Substitutions in a nanobody designed against HypA

The target was the hydrogenase maturation factor HypA: MHELSIVASLFEILEAKARENQATKIVGVRLRVGKLAGVVPEFLQTAFDSYKQDTIAAEARLEIEEVPLKMRCRKCAAEIEKEDFVLVCPSCGSTDLELLEGMELLLDKIDLEV

The starting nanobody, numbered sequentially along its chain, was: QVQLVESGGGLVQAGGSLRLSCAASGRTFSILAMGWFRQAQGKEREFVATISWSRGSTYYTNSVKGRFTISRDDATNTVYLQMNSLKPEDTAIYYCAAAVLTGGGLTVPGTPKTYWGQGTQVTVSS

Backbone model:
């Protein structure tokens, strides 16, 4: 139930933001989800759709932007575009790698009705 | 923090087999990949094998391809190295490494960090 736990945390933030803005309804939520976030977007969507019932977000739509994996070797400066995380640079064998994108699990945008 | 505990090293005759394991424990956000490196006496540490946690992609150094197999158990955060057809040249201290994503939340991205085990000795006799 990893995705359900994430959604529970998300709703704490959403309800706080709605309260801050005196919103009557949450109508949209955008998440950025990296390849490495350890979540399945379909399961996250299902968890959101279940959790939103009987809340201020009951009619909200969740948009999930999937962020691709990007890595760079700090030793040889090679940009590593792989479907999956690598522990070692395929070009030079260094372990001194920089993860540029793909680790995201971020609330990007909330659309409210006031 | 993450602790890596290796096991399975020892003395074996050439042609024999050993299985190394390395369990990651602690409070981590997520494992990105785990792998094995080795250091023979008088040499620099070298890459042996790695496996990703998301898709299970594997990579091996050329000298061990066909003889070594890396695998993982997601439920126990454990990586394994099955070493077959061992040669005296495989004699080294074998180190487990784990890249993990630490920290982070819905408003702040996590930070990747690499942890190392203490090493386990593998000795292959003629």
């Amino acid at each position: 139930m990893h995705e359900l736990s994430i959604v529970a945390s998300l709703f704490e933030i959403l309800e706080a933001k709605a309260r801050e803005n005196q919103a009557t309804k949450i109508v949209g939520v955008r998440l950025r989800v990296g390849k490495l976030a350890g979540v399945v977007p379909e399961f996250l969507q299902t968890a959101f759709d279940s959790y939103k019932q009987d809340t201020i977000a009951a009619e909200a739509r969740l948009e999930i932007e999937e962020v691709p994996l990007k890595m760079r070797c700090r030793k040889c400066a090679a940009e590593i575009e792989k479907e999956d995380f690598v522990l070692v640079c395929p070009s030079c064998g260094s372990t001194d790698l920089e993860l540029l994108e793909g680790m995201e699990l971020l609330l990007d945008k909330i659309d409210l009705e006031v | 923090q993450v602790q890596l505990v290796e096991s399975g090293g020892g003395l074996v005759q050439a042609g024999g087999s050993l299985r190394l394991s390395c369990a990651a424990s602690g409070r981590t956000f997520s494992i990105l990949a785990m792998g094995w490196f080795r250091q023979a006496q008088g040499k620099e540490r070298e890459f042996v094998a790695t496996i990703s946690w998301s898709r299970g992609s594997t990579y091996y150094t050329n000298s061990v391809k066909g003889r070594f197999t890396i695998s993982r158990d997601d439920a126990t955060n454990t990586v394994y190295l099955q070493m077959n057809s061992l040669k005296p040249e495989d004699t080294a201290i074998y180190y487990c490494a784990a890249a993990v994503l630490t920290g982070g939340g819905l408003t702040v991205p996590g930070t990747p960090k690499t942890y190392w085990g203490q090493g386990t000795q593998v000795t292959v006799s003629s």

Every structure, gain, loss and tie described here was computed rather than measured.

The first variant changed binder Leu32 to Trp and Gly105 to Asp. Leu32 had rested against target Leu36 and Phe85, while Gly105 grazed target Leu105 and Leu106. What you got was a predicted decline in binding, so the starting design remained the reference. The tryptophan added target Leu99 and Met103, but binder Pro112 lost Leu99, perhaps crowded out.

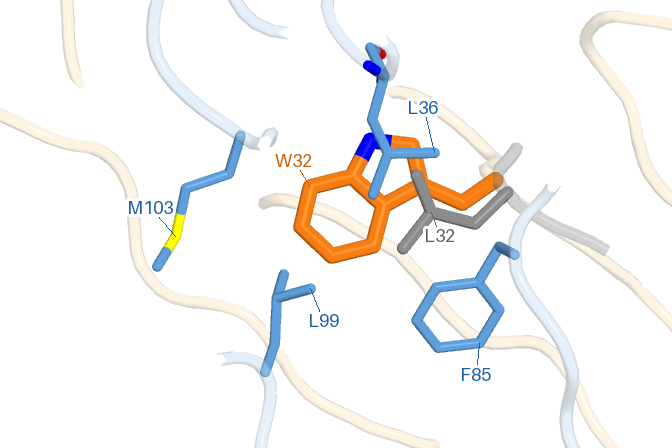
Leu32 to Trp, with the old side chain gray, the new one orange, and target Leu36, Phe85, Leu99 and Met103 blue. In every panel, a dashed line is a polar contact in that particular model; the description keeps to bonds found in a majority of the models.

Next came Ser52 to Lys, Ser54 to Tyr and Arg55 to Asn, in CDR2. All three had hydrogen-bonded to target Asp84, and Arg55 formed a salt bridge with target Glu83. Predicted engagement fell far below the reference. No reliable pose emerged, but bulkier residues and the missing arginine plausibly disrupted that polar network.

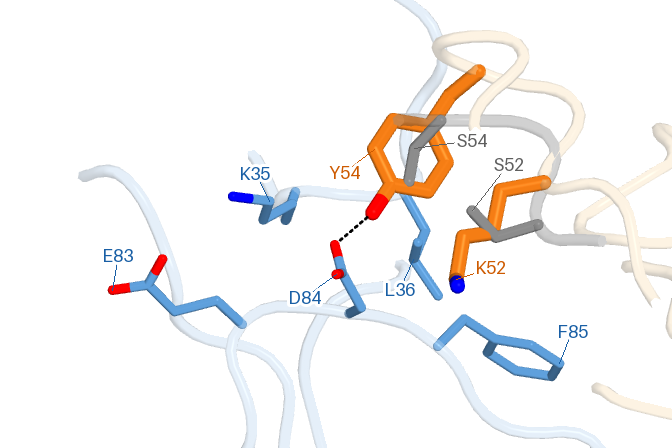
Ser54 to Tyr and Ser52 to Lys, near target Glu83, Asp84 and Phe85.

Leu32 to Pro and Ser57 to Asp replaced the leucine on target Leu36 and Phe85 and a serine hydrogen-bonded to target Asp84. They rendered the modelled binder far less sticky. Its placement was uncertain; proline may have distorted CDR1, or aspartate repelled Asp84.

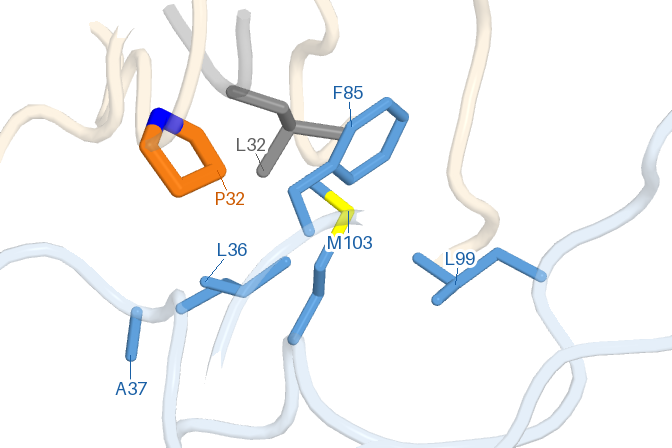
Leu32 to Pro, near target Leu36 and Phe85.

Ser52 to Gly and Leu101 to Arg replaced another partner of target Asp84 and a leucine lying against target Met103. If I had to sum up the prediction in a word, it'd be better, and this became the reference. Arg101 kept Met103 and hydrogen-bonded to the backbone of target Ala37, while Gly52 made little contact. Either the arginine's reach or the room left by glycine could have helped.

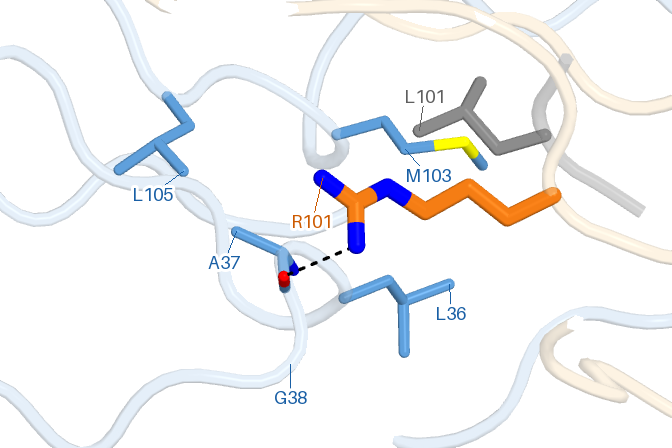
Leu101 to Arg, near target Leu36, Ala37 and Met103.

Gly35 to Ala and Gly52 to Asp added side chains where glycines had skimmed the target, the first at Leu87, the second at Asp84 and Phe85. What followed was a decline in computed binding. Ala35 met Leu87, but binder Thr50 lost it, and Asp52 sat close to Asp84, probably repelling it.

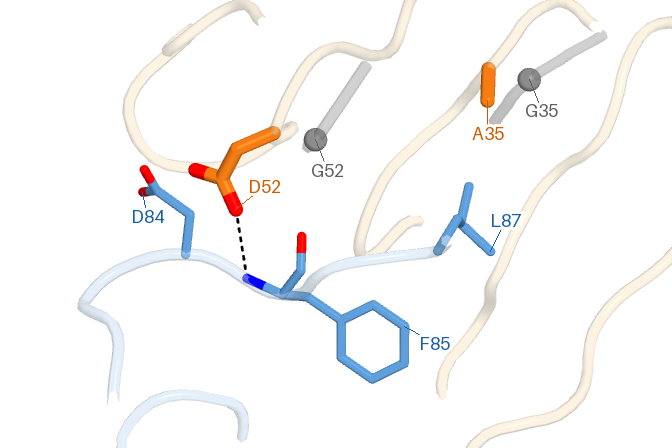
Gly52 to Asp and Gly35 to Ala, near target Asp84, Phe85 and Leu87.

Gly35 to Leu and Thr114 to Val altered two residues that only brushed target Leu87. Modelled engagement was greatly reduced relative to the reference. Both newcomers pressed against Leu87, while binder Ala33 and Thr50 lost it. As with alanine, a side chain at 35 seemed to displace existing packing.

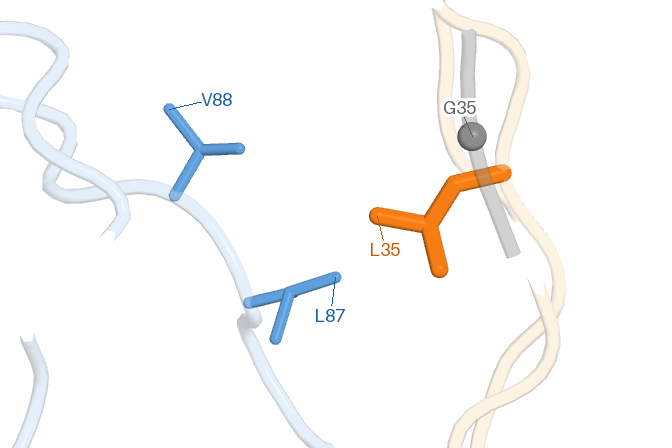
Gly35 to Leu, near target Leu87 and Val88.

Thr107 to Arg and Thr114 to Tyr replaced threonines in faint contact with target Leu106 and Leu87, respectively. The pair made the binder stickier in the prediction and was carried forward. Arg107 formed a salt bridge with target Glu12 and leaned on target Ile13, while Tyr114 covered target Phe85 and Leu87. Charge pairing and aromatic packing may both have contributed.

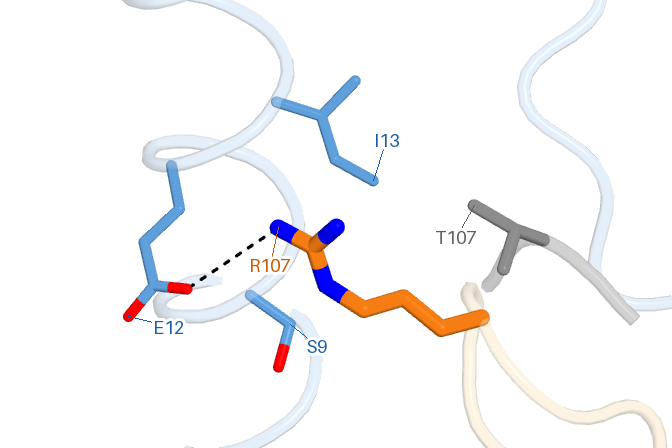
Thr107 to Arg, near target Ser9, Glu12 and Ile13, with the earlier binder laid onto the variant's pose.

Arg101 to Leu and Arg107 to Thr restored two starting residues. In the reference, Arg101 bonded to the target's Leu36 backbone and touched its Ala37 and Met103, while Arg107 held its Glu12 and Ile13. In a word, the prediction was worse. Leu101 kept only Met103 and the salt bridge vanished, suggesting that at least one arginine's polar contacts mattered.

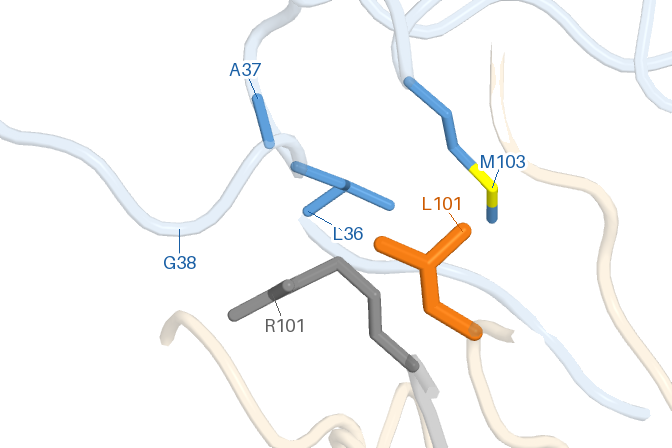
Arg101 to Leu, near target Leu36, Ala37 and Met103.

Then came Leu32 to Phe and Leu106 to Val. Binder Leu32 had touched target Leu36 and Phe85; binder Leu106 lay against target Leu105 and the helix bearing Ile6, Ser9, Leu10 and Ile13. What you got was a steep decline in predicted binding. Phe32 added target Met103, but Val106 kept only Leu105, apparently too short to reach the helix.

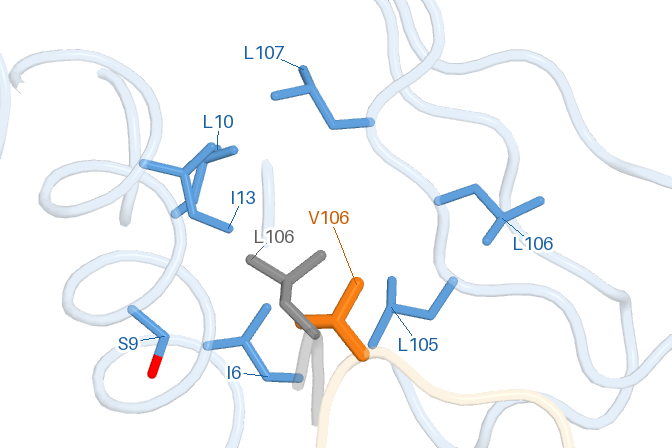
Binder Leu106 to Val, near target Ile6, Leu10, Ile13 and Leu105.

Ser30 to Gly, Tyr59 to Asn and Pro112 to Val followed. Ser30 had no steady partner, Tyr59 grazed target Lys82, Val86 and Pro90, and Pro112 touched target Phe85, Leu99 and Met103. Computed engagement was comparable to the reference, which stayed in place. Val112 retained only Phe85 and the other two made little or no contact, so these positions seemed tolerant.

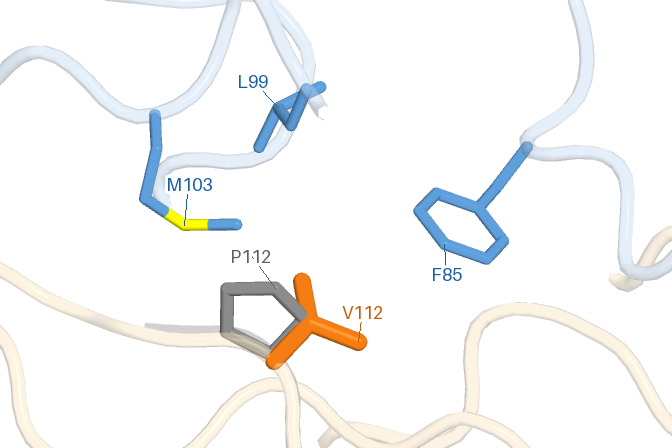
Pro112 to Val, near target Phe85, Leu99 and Met103.

Gly52 to Tyr and Gly110 to Lys replaced glycines lightly touching the target, one at Asp84 and Phe85, the other at Met103. They left the modelled binder far less sticky. No trustworthy pose was found; one or both sites probably lacked room for a large side chain.

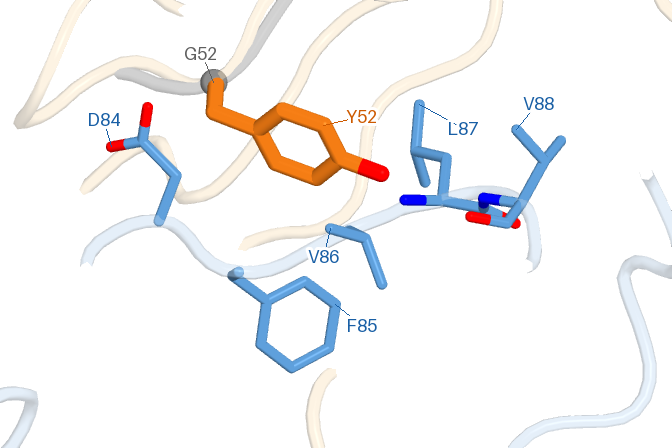
Gly52 to Tyr, near target Asp84 and Phe85, with the variant laid onto the earlier pose.

Ser57 to Thr and Arg101 to Leu changed a serine bonded to target Asp84 and the arginine spanning target Leu36, Ala37 and Met103. Summed up briefly, the prediction was far worse. Thr57 preserved its bonds, but Leu101 held only Met103, the pose shifted, and binder Leu106 lost target Ile6 and Ser9. Losing the arginine likely contributed, though the local contacts hardly explained so large a drop.

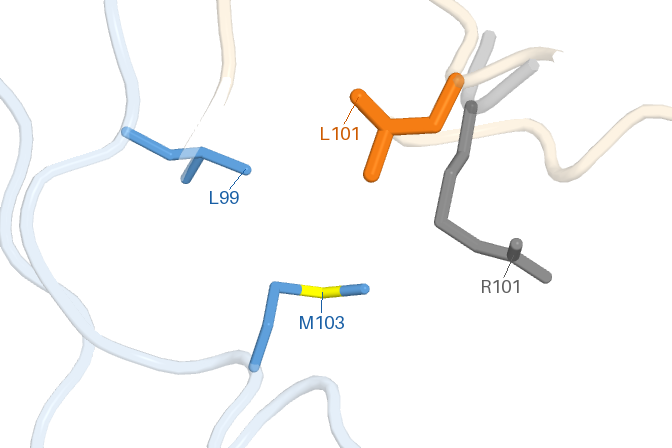
Arg101 to Leu, near target Leu99 and Met103, with the earlier binder laid onto the variant's pose.

Phe29 to Ser, Leu106 to Trp and Gly110 to Ala came together. Phe29 had no lasting contact, binder Leu106 sat on the target's helix and Leu105, and Gly110 brushed target Met103. What you got was an improvement in predicted binding, and a new reference. Trp106 stayed on the helix, reached target Leu31, Leu106 and Leu107, and hydrogen-bonded to target Ser9 and the Leu107 backbone. Ala110 paired backbones with Met103. The large ring plausibly filled this hydrophobic site better, although its effect was not isolated.

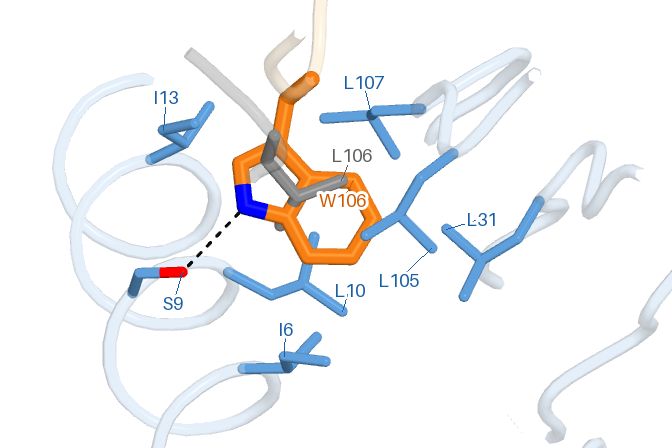
Binder Leu106 to Trp, near target Ile6, Ser9, Leu10, Ile13 and Leu31.

Ala33 to Trp, Ala97 to Phe and Ala110 to Met enlarged three alanines. Ala33 had sat against target Phe85 and Leu87, Ala97 skimmed Leu87, and Ala110 bonded to target Met103. Predicted engagement dropped far below the reference. Without a dependable pose, overcrowding was only a likely explanation.

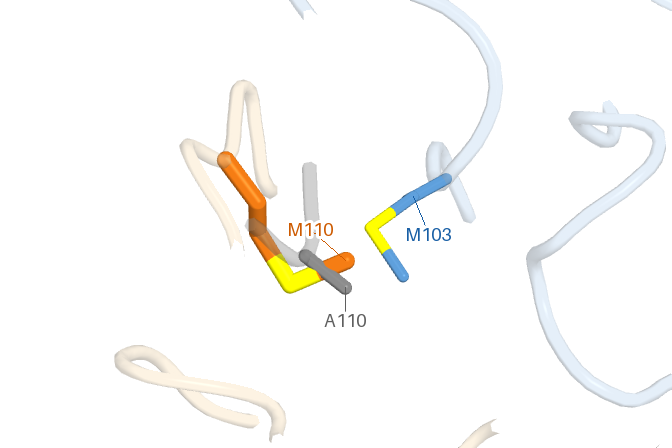
Ala110 to Met, near target Met103.

Ser54 to Arg and Trp106 to Thr replaced a serine whose backbone bonded to target Asp84 and the ring between the target's helix and strands. They rendered the binder far less sticky in the model. The pose shifted, and Thr106 touched only target Met103. Arg54 gained salt bridges with target Glu66 and Glu83 but approached target Lys35, and apparently could not offset the lost hydrophobic packing.

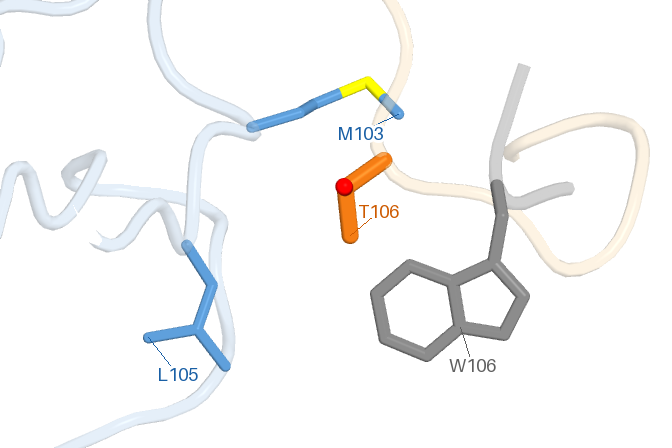
Trp106 to Thr, near target Met103 and Leu105, with the earlier binder laid onto the variant's pose.

Leu32 to Glu and Arg101 to Ser changed the leucine on target Leu36, Phe85 and Met103 and the arginine on target Leu36, Ala37 and Met103. In two words, the prediction was much worse. Glu32 lost Met103, and Ser101 kept only a bond to the Leu36 backbone. A charge probably suited this oily patch poorly, and serine lacked the arginine's reach.

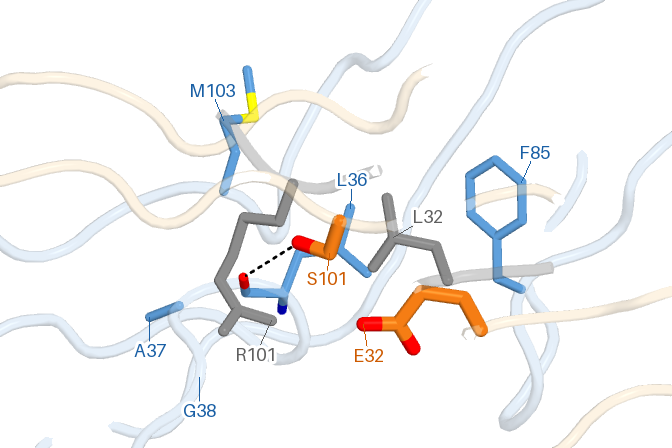
Leu32 to Glu and Arg101 to Ser, near target Leu36, Ala37, Phe85 and Met103.

The best design overall carried Phe29 to Ser, Ser52 to Gly, Leu101 to Arg, Leu106 to Trp, Thr107 to Arg, Gly110 to Ala and Thr114 to Tyr. It was predicted to bind far better than the start, with a confidently modelled interface, and its sequence was: QVQLVESGGGLVQAGGSLRLSCAASGRTSSILAMGWFRQAQGKEREFVATIGWSRGSTYYTNSVKGRFTISRDDATNTVYLQMNSLKPEDTAIYYCAAAVRTGGGWRVPATPKYYWGQGTQVTVSS

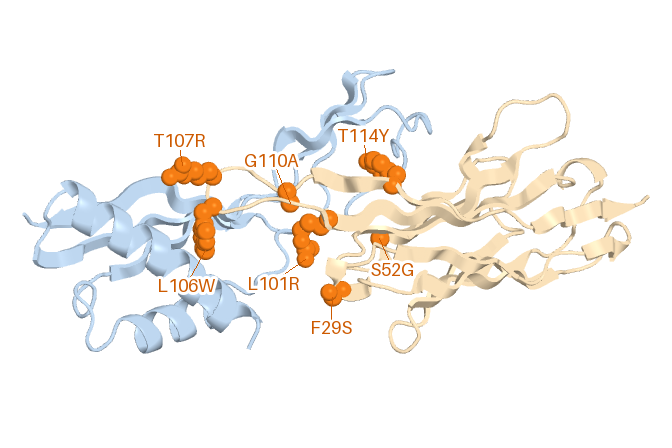
The final complex, with HypA pale blue, the binder pale orange and side chains differing from the start as orange spheres.

So what did HypA want from a binder? The predictions favored a large hydrophobic residue at 106, with tryptophan in the best design, and arginine at 101 to reach the backbone of target Leu36 and Ala37. Around target Phe85 and Leu87, they favored binder Leu32, Ala33 and Tyr114, and facing target Glu83 and Asp84, the polar set of binder Ser54, Arg55 and Ser57. The case for binder Arg107 was less clear, since it ended near target Lys17 without its salt bridge.

The predictions went against shortening binder 101 or 106, adding a side chain at 35, placing charge at 32, and putting bulk or charge at 52. Because substitutions always came in groups, each preference remained an inference, but new contacts repeatedly failed to help when established ones were lost.